Researcher: The target is an RNA-binding protein from Bacteroidales: MRRKNTEQIGDIIMQFLRSEGLETPLNQYRLIEAWKDVLGQDIGKYTGEMFIKNQTLHVQIKSSVLKQDLMMSRSNIIKRLNEYVKANVITEIIFH

The starting minibinder is: MSPEEKEMKELLIAAIIVEAIRLRRAGMSLADAIEEAKAKYGGDELTDDEVSILARQVKHDSQ

Co-folded model of the target and the binder:
């Protein structure tokens, strides 16, 4: 129990954020910011509007070829983004 | 920027999003809600990219 003080402090901080209604918008913002870090910095020039609604990441991709490649990797991208943020933020991606 | 400064900015952005959503639900326009929430939390120094992300989240009412 006491050996896990860092884990307990993290839980208390997250409970406080939940009580203030900030946990979800914080994690959503962090996930959107992580897009370039996870997909590679060059993705930014092909990425337009991004937002999260109903646990779905919506991403505008300005290249039809890239969009198709990303669609084939959707499950892996979801996993990597959530792992990067360390939270189950999204369950689906829609490319536009 | 330091990890601590980044974390504080992320918290600031989250607070602005929550407040702007409340203001929109109270009938304020998207633009006015964002500016009022930014003024409340001192968000005038956010980059254009940071504002664009938060504005899209407020627009689509992420929960």
């Amino acid at each position: 129990m006491r050996r896990k003080n860092t884990e307990q402090i993290g839980d208390i901080i997250m409970q406080f954020l939940r009580s203030e209604g900030l946990e979800t918008p914080l994690n959503q913002y962090r996930l959107i910011e992580a897009w370039k870090d996870v997909l590679g910095q060059d993705i930014g020039k092909y990425t337009g509007e991004m937002f999260i609604k109903n646990q779905t990441l919506h991403v505008q991709i300005k290249s039809s070829v890239l969009k198709q490649d990303l669609m084939m990797s959707r499950s892996n991208i979801i996993k990597r983004l959530n792992e990067y943020v360390k939270a189950n933020v999204i369950t689906e991606i829609i490319f536009h | 920027m330091s990890p601590e400064e980044k974390e504080m900015k992320e918290l600031l952005i989250a607070a602005i999003i929550v407040e702007a959503i409340r203001l929109r639900r109270a009938g304020m326009s998207l633009a006015d809600a964002i500016e009022e929430a930014k003024a409340k939390y001192g968000g005038d120094e956010l980059t254009d990219d940071e504002v664009s992300i938060l504005a899209r989240q407020v627009k689509h009412d992420s929960q």

Modeller: Every structure and binding effect discussed here is a computer prediction, not a measurement.

Researcher: What does I13K+E50R+R56F+S62L do to the binder?

Modeller: It is predicted to weaken binding greatly, leaving no reliable bound arrangement. In the starting design, binder I13 rests against target Y29, and binder R56 forms a salt bridge with target E49. Both residues change, but with four swaps together, none can be singled out.

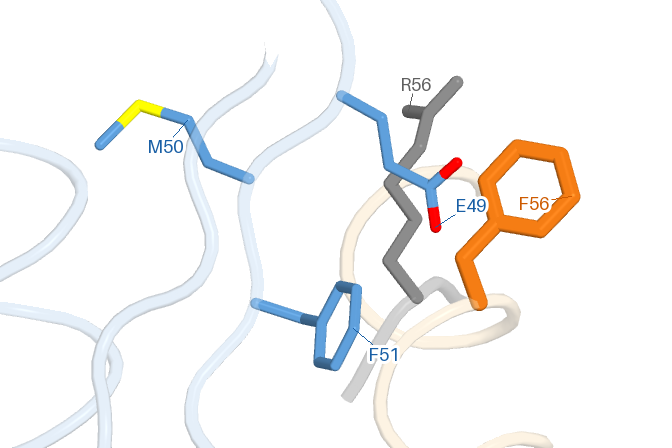
R56F overlaid on the earlier pose near target E49 and F51, with the old side chain gray, the new orange and target residues blue. These views use one predicted model apiece and draw its polar contacts as dashes; the text counts only contacts that most of the models share.

Researcher: And H60R?

Modeller: Predicted binding is sharply reduced, and the complex becomes uncertain. H60, in the binder's third helix, lies against target F51 and makes a backbone hydrogen bond with target K53. A long, positive arginine may sit poorly between that ring and a lysine.

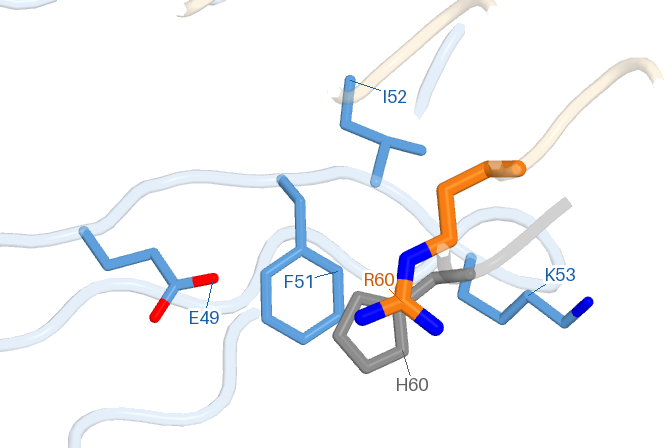
H60R beside target F51, I52 and K53.

Researcher: What about H60I?

Modeller: This is expected to be a stronger binder, and becomes the best design so far. I60 contacts target F51 and K53, probably offering a better nonpolar match to the ring and the lysine's carbon chain. Binder R56 also reaches F51, although binder Q57 loses its hydrogen bond to target Q28 and its contacts with target I32 and F51.

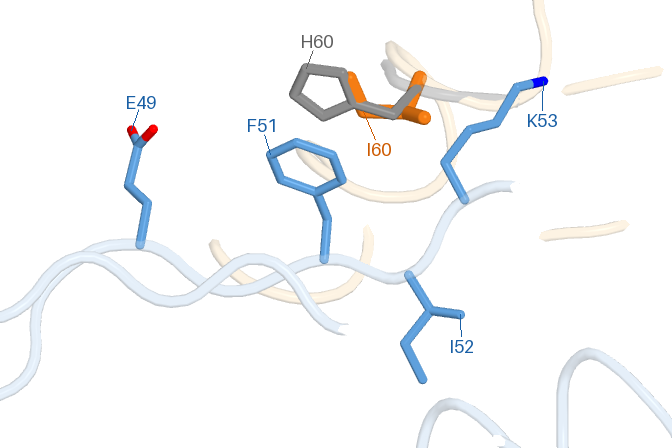
H60I beside target F51, I52 and K53.

Researcher: Keeping I60, how does L11F+A14Y fare?

Modeller: Predicted binding falls steeply, with no dependable placement. In the first helix, binder L11 meets target L17 and L26, while binder A14 nestles against target P25 and L26. Two aromatic rings may overfill this patch.

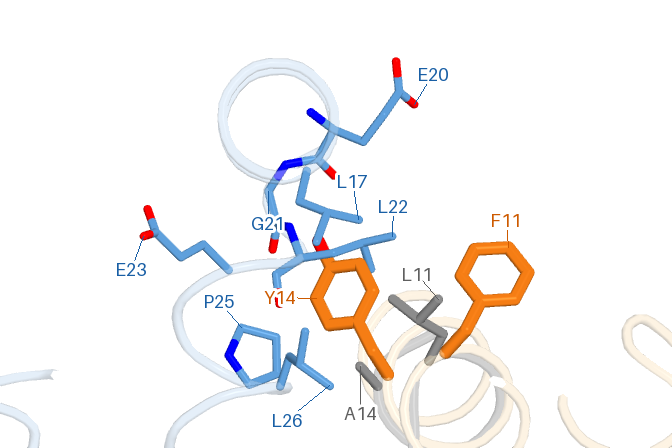
L11F+A14Y overlaid on the earlier pose near target L17, L22, P25 and L26.

Researcher: And A14Y+E50Q+I53V+D61N?

Modeller: This is expected to be a much weaker binder. The binder shifts, and its Y14 meets target M14 and L26, leaving P25. Binder Q50 and N61 gain hydrogen bonds to target E33 and Q28, but binder E10 loses its packing against target Y29 and R30, and binder L11 leaves L26. Tyrosine's bulk could drive the shift, though it is not isolated here.

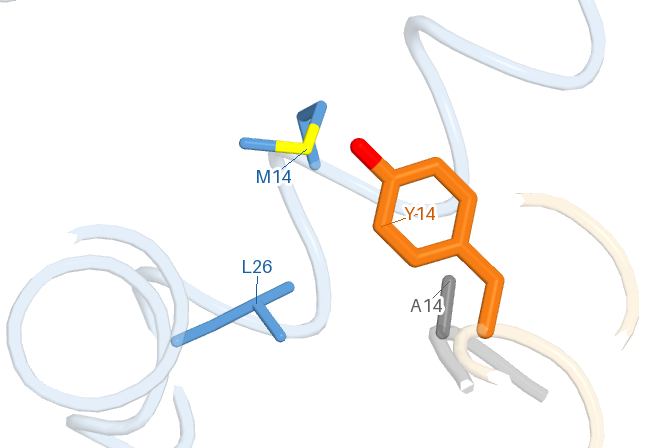
A14Y near target M14 and L26, with the old binder overlaid on the new pose.

Researcher: What happens with A14E alone?

Modeller: It is predicted to weaken binding severely, and no convincing complex forms. Glutamate brings size and charge to where alanine met the nonpolar target P25 and L26. Together with the tyrosine designs, this suggests the spot needs a small side chain.

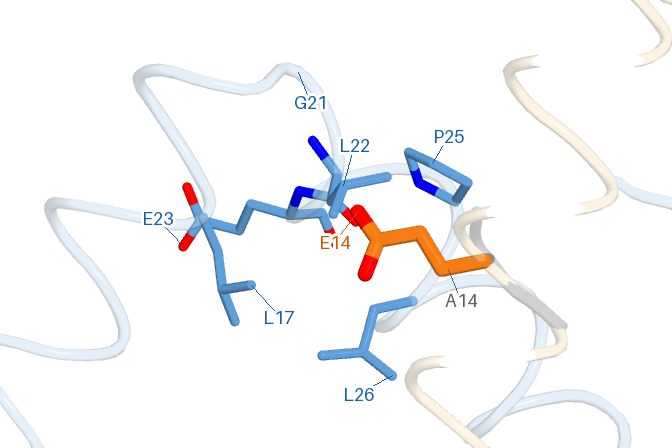
A14E overlaid on the earlier pose near target L22, P25 and L26.

Researcher: How about K6D+A15D+I17V+Q57R?

Modeller: Predicted binding is greatly reduced, and the binder's position is unresolved. Binder Q57 had hydrogen-bonded to the backbone of target I52, while binder A15 and I17 grazed target L22 and P25. Disturbing that bond or putting an acid beside L22 could each be costly.

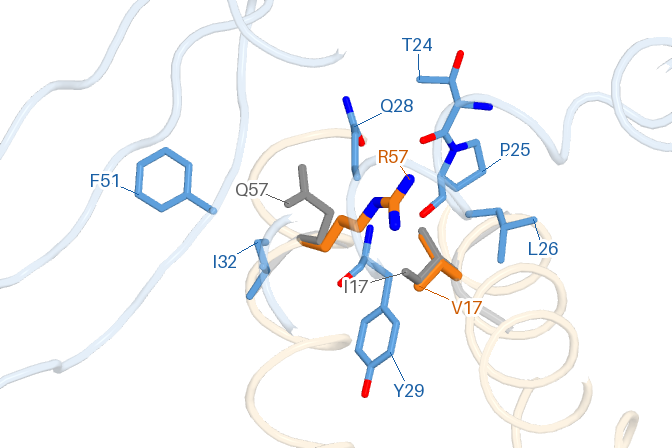
Q57R and I17V overlaid on the earlier pose near target P25, Q28, I32 and F51.

Researcher: What comes of K6R+V18I?

Modeller: The pair is predicted to weaken binding. Binder position 6 has no lasting target contact either way. Binder V18 touches target L22, and isoleucine reaches target P25 as well, so the contacts don't explain the decline.

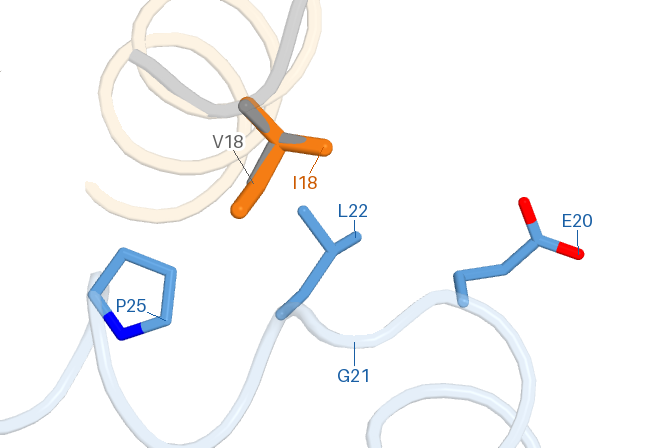
V18I beside target G21, L22 and P25.

Researcher: And I13S?

Modeller: This is expected to be a far weaker binder, without a trustworthy bound structure. Binder I13 lies against target Y29, and a small, polar serine presumably cannot cover that ring as isoleucine does.

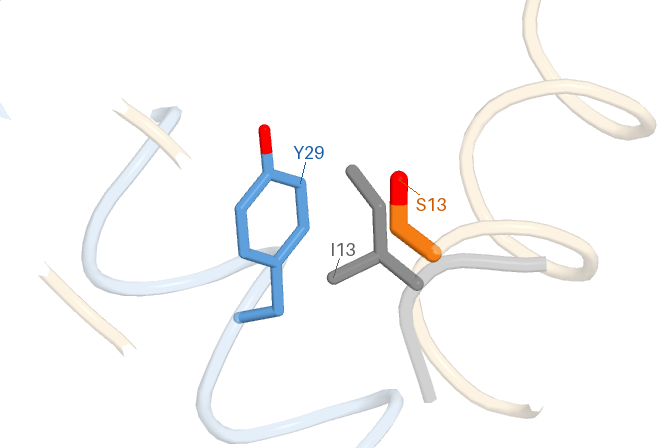
I13S overlaid on the earlier pose near target Y29.

Researcher: What does V18H do?

Modeller: Predicted binding is reduced. Histidine keeps the contact with target L22, adds target G21 and hydrogen-bonds to the backbone of target E20. The extra contacts bring no net benefit, perhaps because this spot suits valine's smaller size.

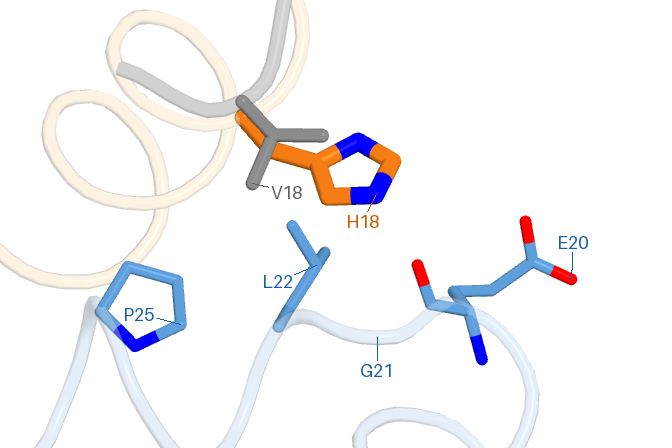
V18H beside target E20, G21 and L22.

Researcher: How does L11I+I21T compare?

Modeller: It is predicted to strengthen binding, so both swaps enter the best design so far. Binder I11 meets target L17 and L26 just as leucine did, and binder position 21 stays free of regular target contact. Isoleucine's shape may fit better, but the contacts don't show which swap helps.

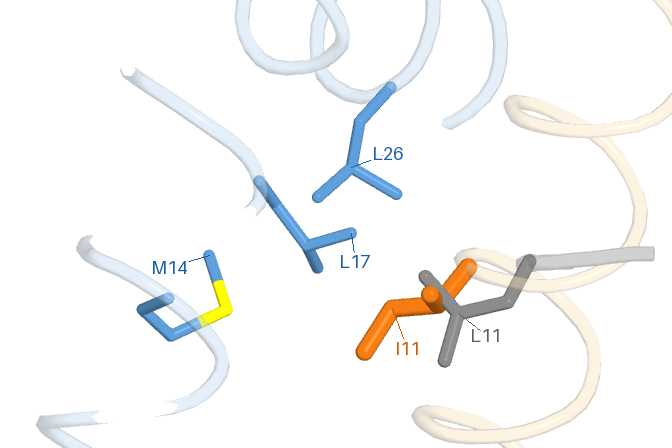
L11I beside target M14, L17 and L26.

Researcher: From there, what about A31D?

Modeller: Predicted binding is essentially unchanged, and the swap is not kept. This position in the binder's second helix is away from the target with either residue.

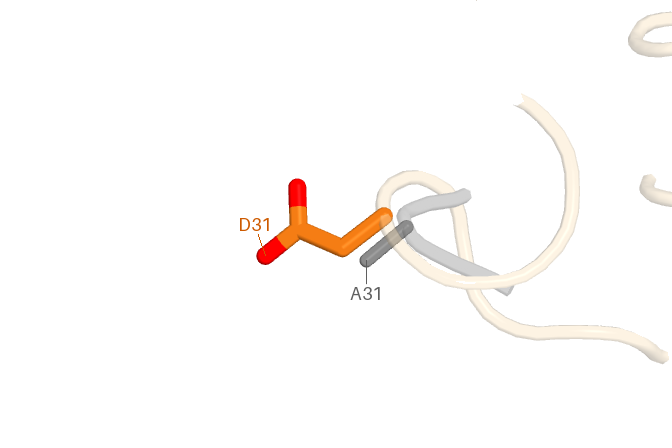
A31D, with no target residue close enough to be drawn.

Researcher: And I53M?

Modeller: This is expected to be a weaker binder. Both side chains contact target Y29 and I32 from the third helix. Flexible methionine may fill that space less snugly than branched isoleucine.

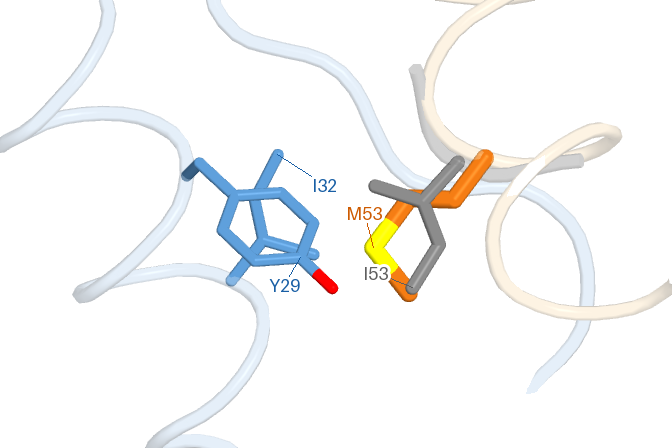
I53M beside target Y29 and I32.

Researcher: What is the effect of E7S+I17M?

Modeller: Predicted binding stays about level, so neither swap is carried forward. Binder position 7 has no persistent target contact. Binder M17 meets target P25 more fully than isoleucine did, with no evident gain for the pair.

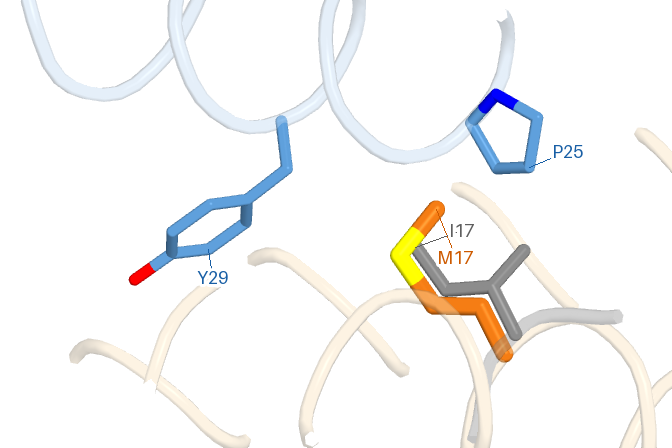
I17M beside target P25 and Y29.

Researcher: How does A15K+R24V+D49E+R56A fare?

Modeller: Predicted binding is improved, making this the best design so far. Binder K15 lies against target L22, which alanine only brushed. Binder E49, longer than the aspartate it replaces, gains a salt bridge to target K36. Binder A56 still touches target E49, but gives up arginine's salt bridge there and its contact with target F51. Binder V24 stays off the interface. The new contacts may outweigh the losses, though no single swap can take the credit.

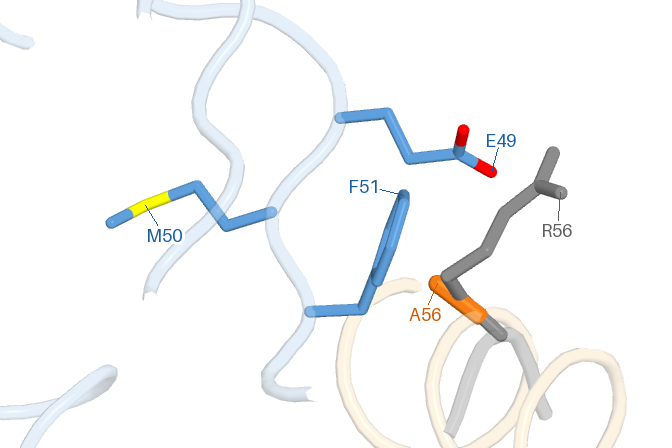
R56A beside target E49, M50 and F51.

Researcher: On that design, what about E10R+I11A?

Modeller: It is predicted to weaken binding drastically, with no credible docking. Binder E10 lies against target Y29 and forms a salt bridge with target R30, despite sitting near the acidic target E33. Arginine would repel R30, and alanine offers target L17 and L26 less surface than binder I11 does. Either could matter.

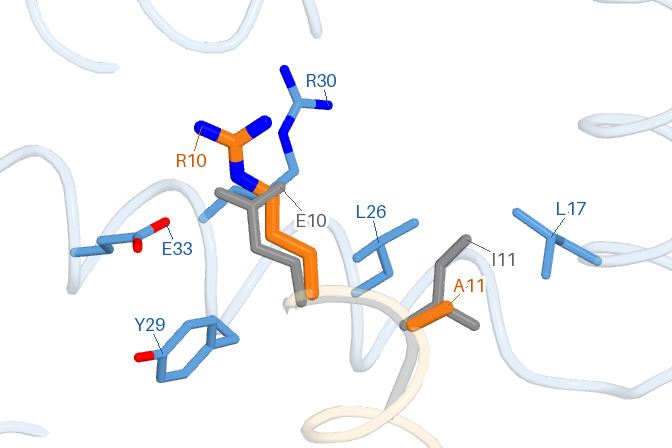
E10R+I11A overlaid on the earlier pose near target L17, L26, Y29, R30 and E33.

Researcher: And E50G+A56R?

Modeller: This is expected to be a much weaker binder, and its placement is unclear. Binder E50 only skims target Y29, while binder A56 touches target E49. Earlier designs accommodated R56, so glycine loosening the third helix is a plausible cause, though an unproven one.

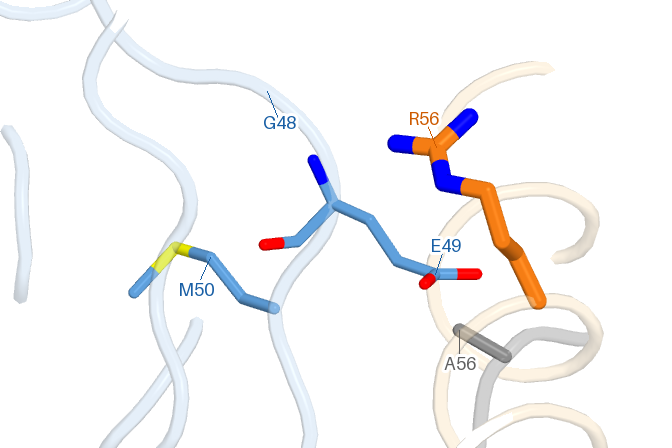
A56R overlaid on the earlier pose near target G48, E49 and M50.

Researcher: What does I17F+A56E give?

Modeller: Predicted binding is reduced. Binder F17 meets target P25, but binder V18 loses its contact there. Binder E56 reaches target F51 while bringing its negative charge close to target E49. Repulsion, crowding around P25 or both may be responsible.

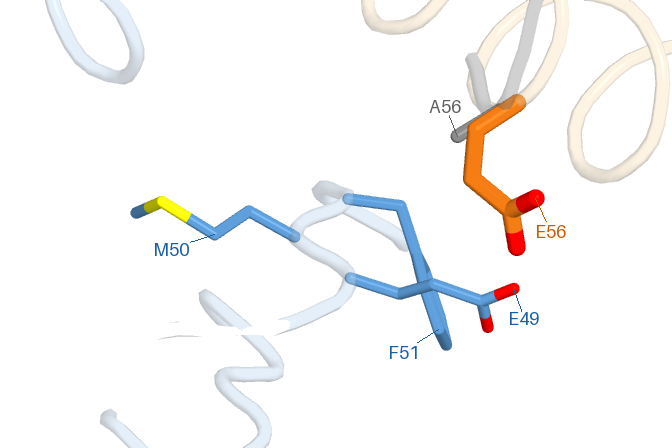
A56E beside target E49, M50 and F51.

Researcher: Which design is best overall?

Modeller: The one carrying L11I+A15K+I21T+R24V+D49E+R56A+H60I. It is expected to be a far stronger binder than the starting design, and its interface is confidently predicted.

Its sequence is: MSPEEKEMKEILIAKIIVEATRLVRAGMSLADAIEEAKAKYGGDELTDEEVSILAAQVKIDSQ

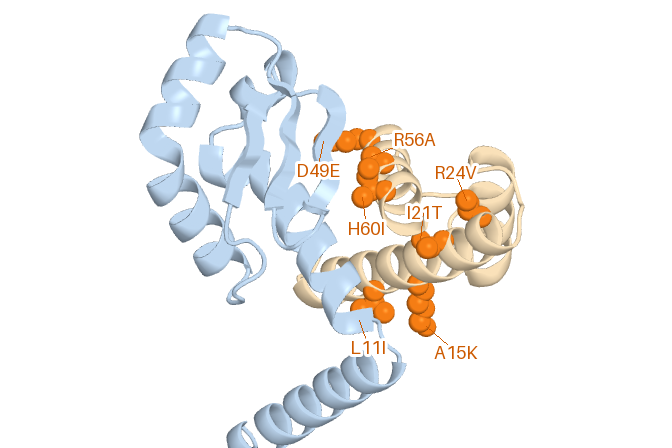
The final complex, with the target pale blue, the binder pale orange and side chains that differ from the start as orange spheres.

Researcher: What does this target want from a binder?

Modeller: The predictions favor closely fitting nonpolar side chains on two binder helices. On the first, I11 covers target L17 and L26, I13 covers Y29, a small A14 sits against P25 and L26, and V18 meets L22 and P25. On the third, I53 fits target Y29 and I32, and I60 fits F51 and K53. Single swaps give the clearest support at binder positions 13, 14, 18, 53 and 60.

Around that core, the favored design pairs binder E10 with target R30 and binder E49 with target K36. Binder K15 lies along target L22, and binder Q57 hydrogen-bonds to the target's I52 backbone. Evidence for these comes only from combined swaps.

The predictions argue against bulk or charge at binder position 14, a small polar residue at 13, larger residues at 18, methionine at 53 and arginine at 60. Less certainly, they discourage replacing binder E50 or placing like charges beside target R30 and E49. Extra contacts alone do not guarantee better predicted binding.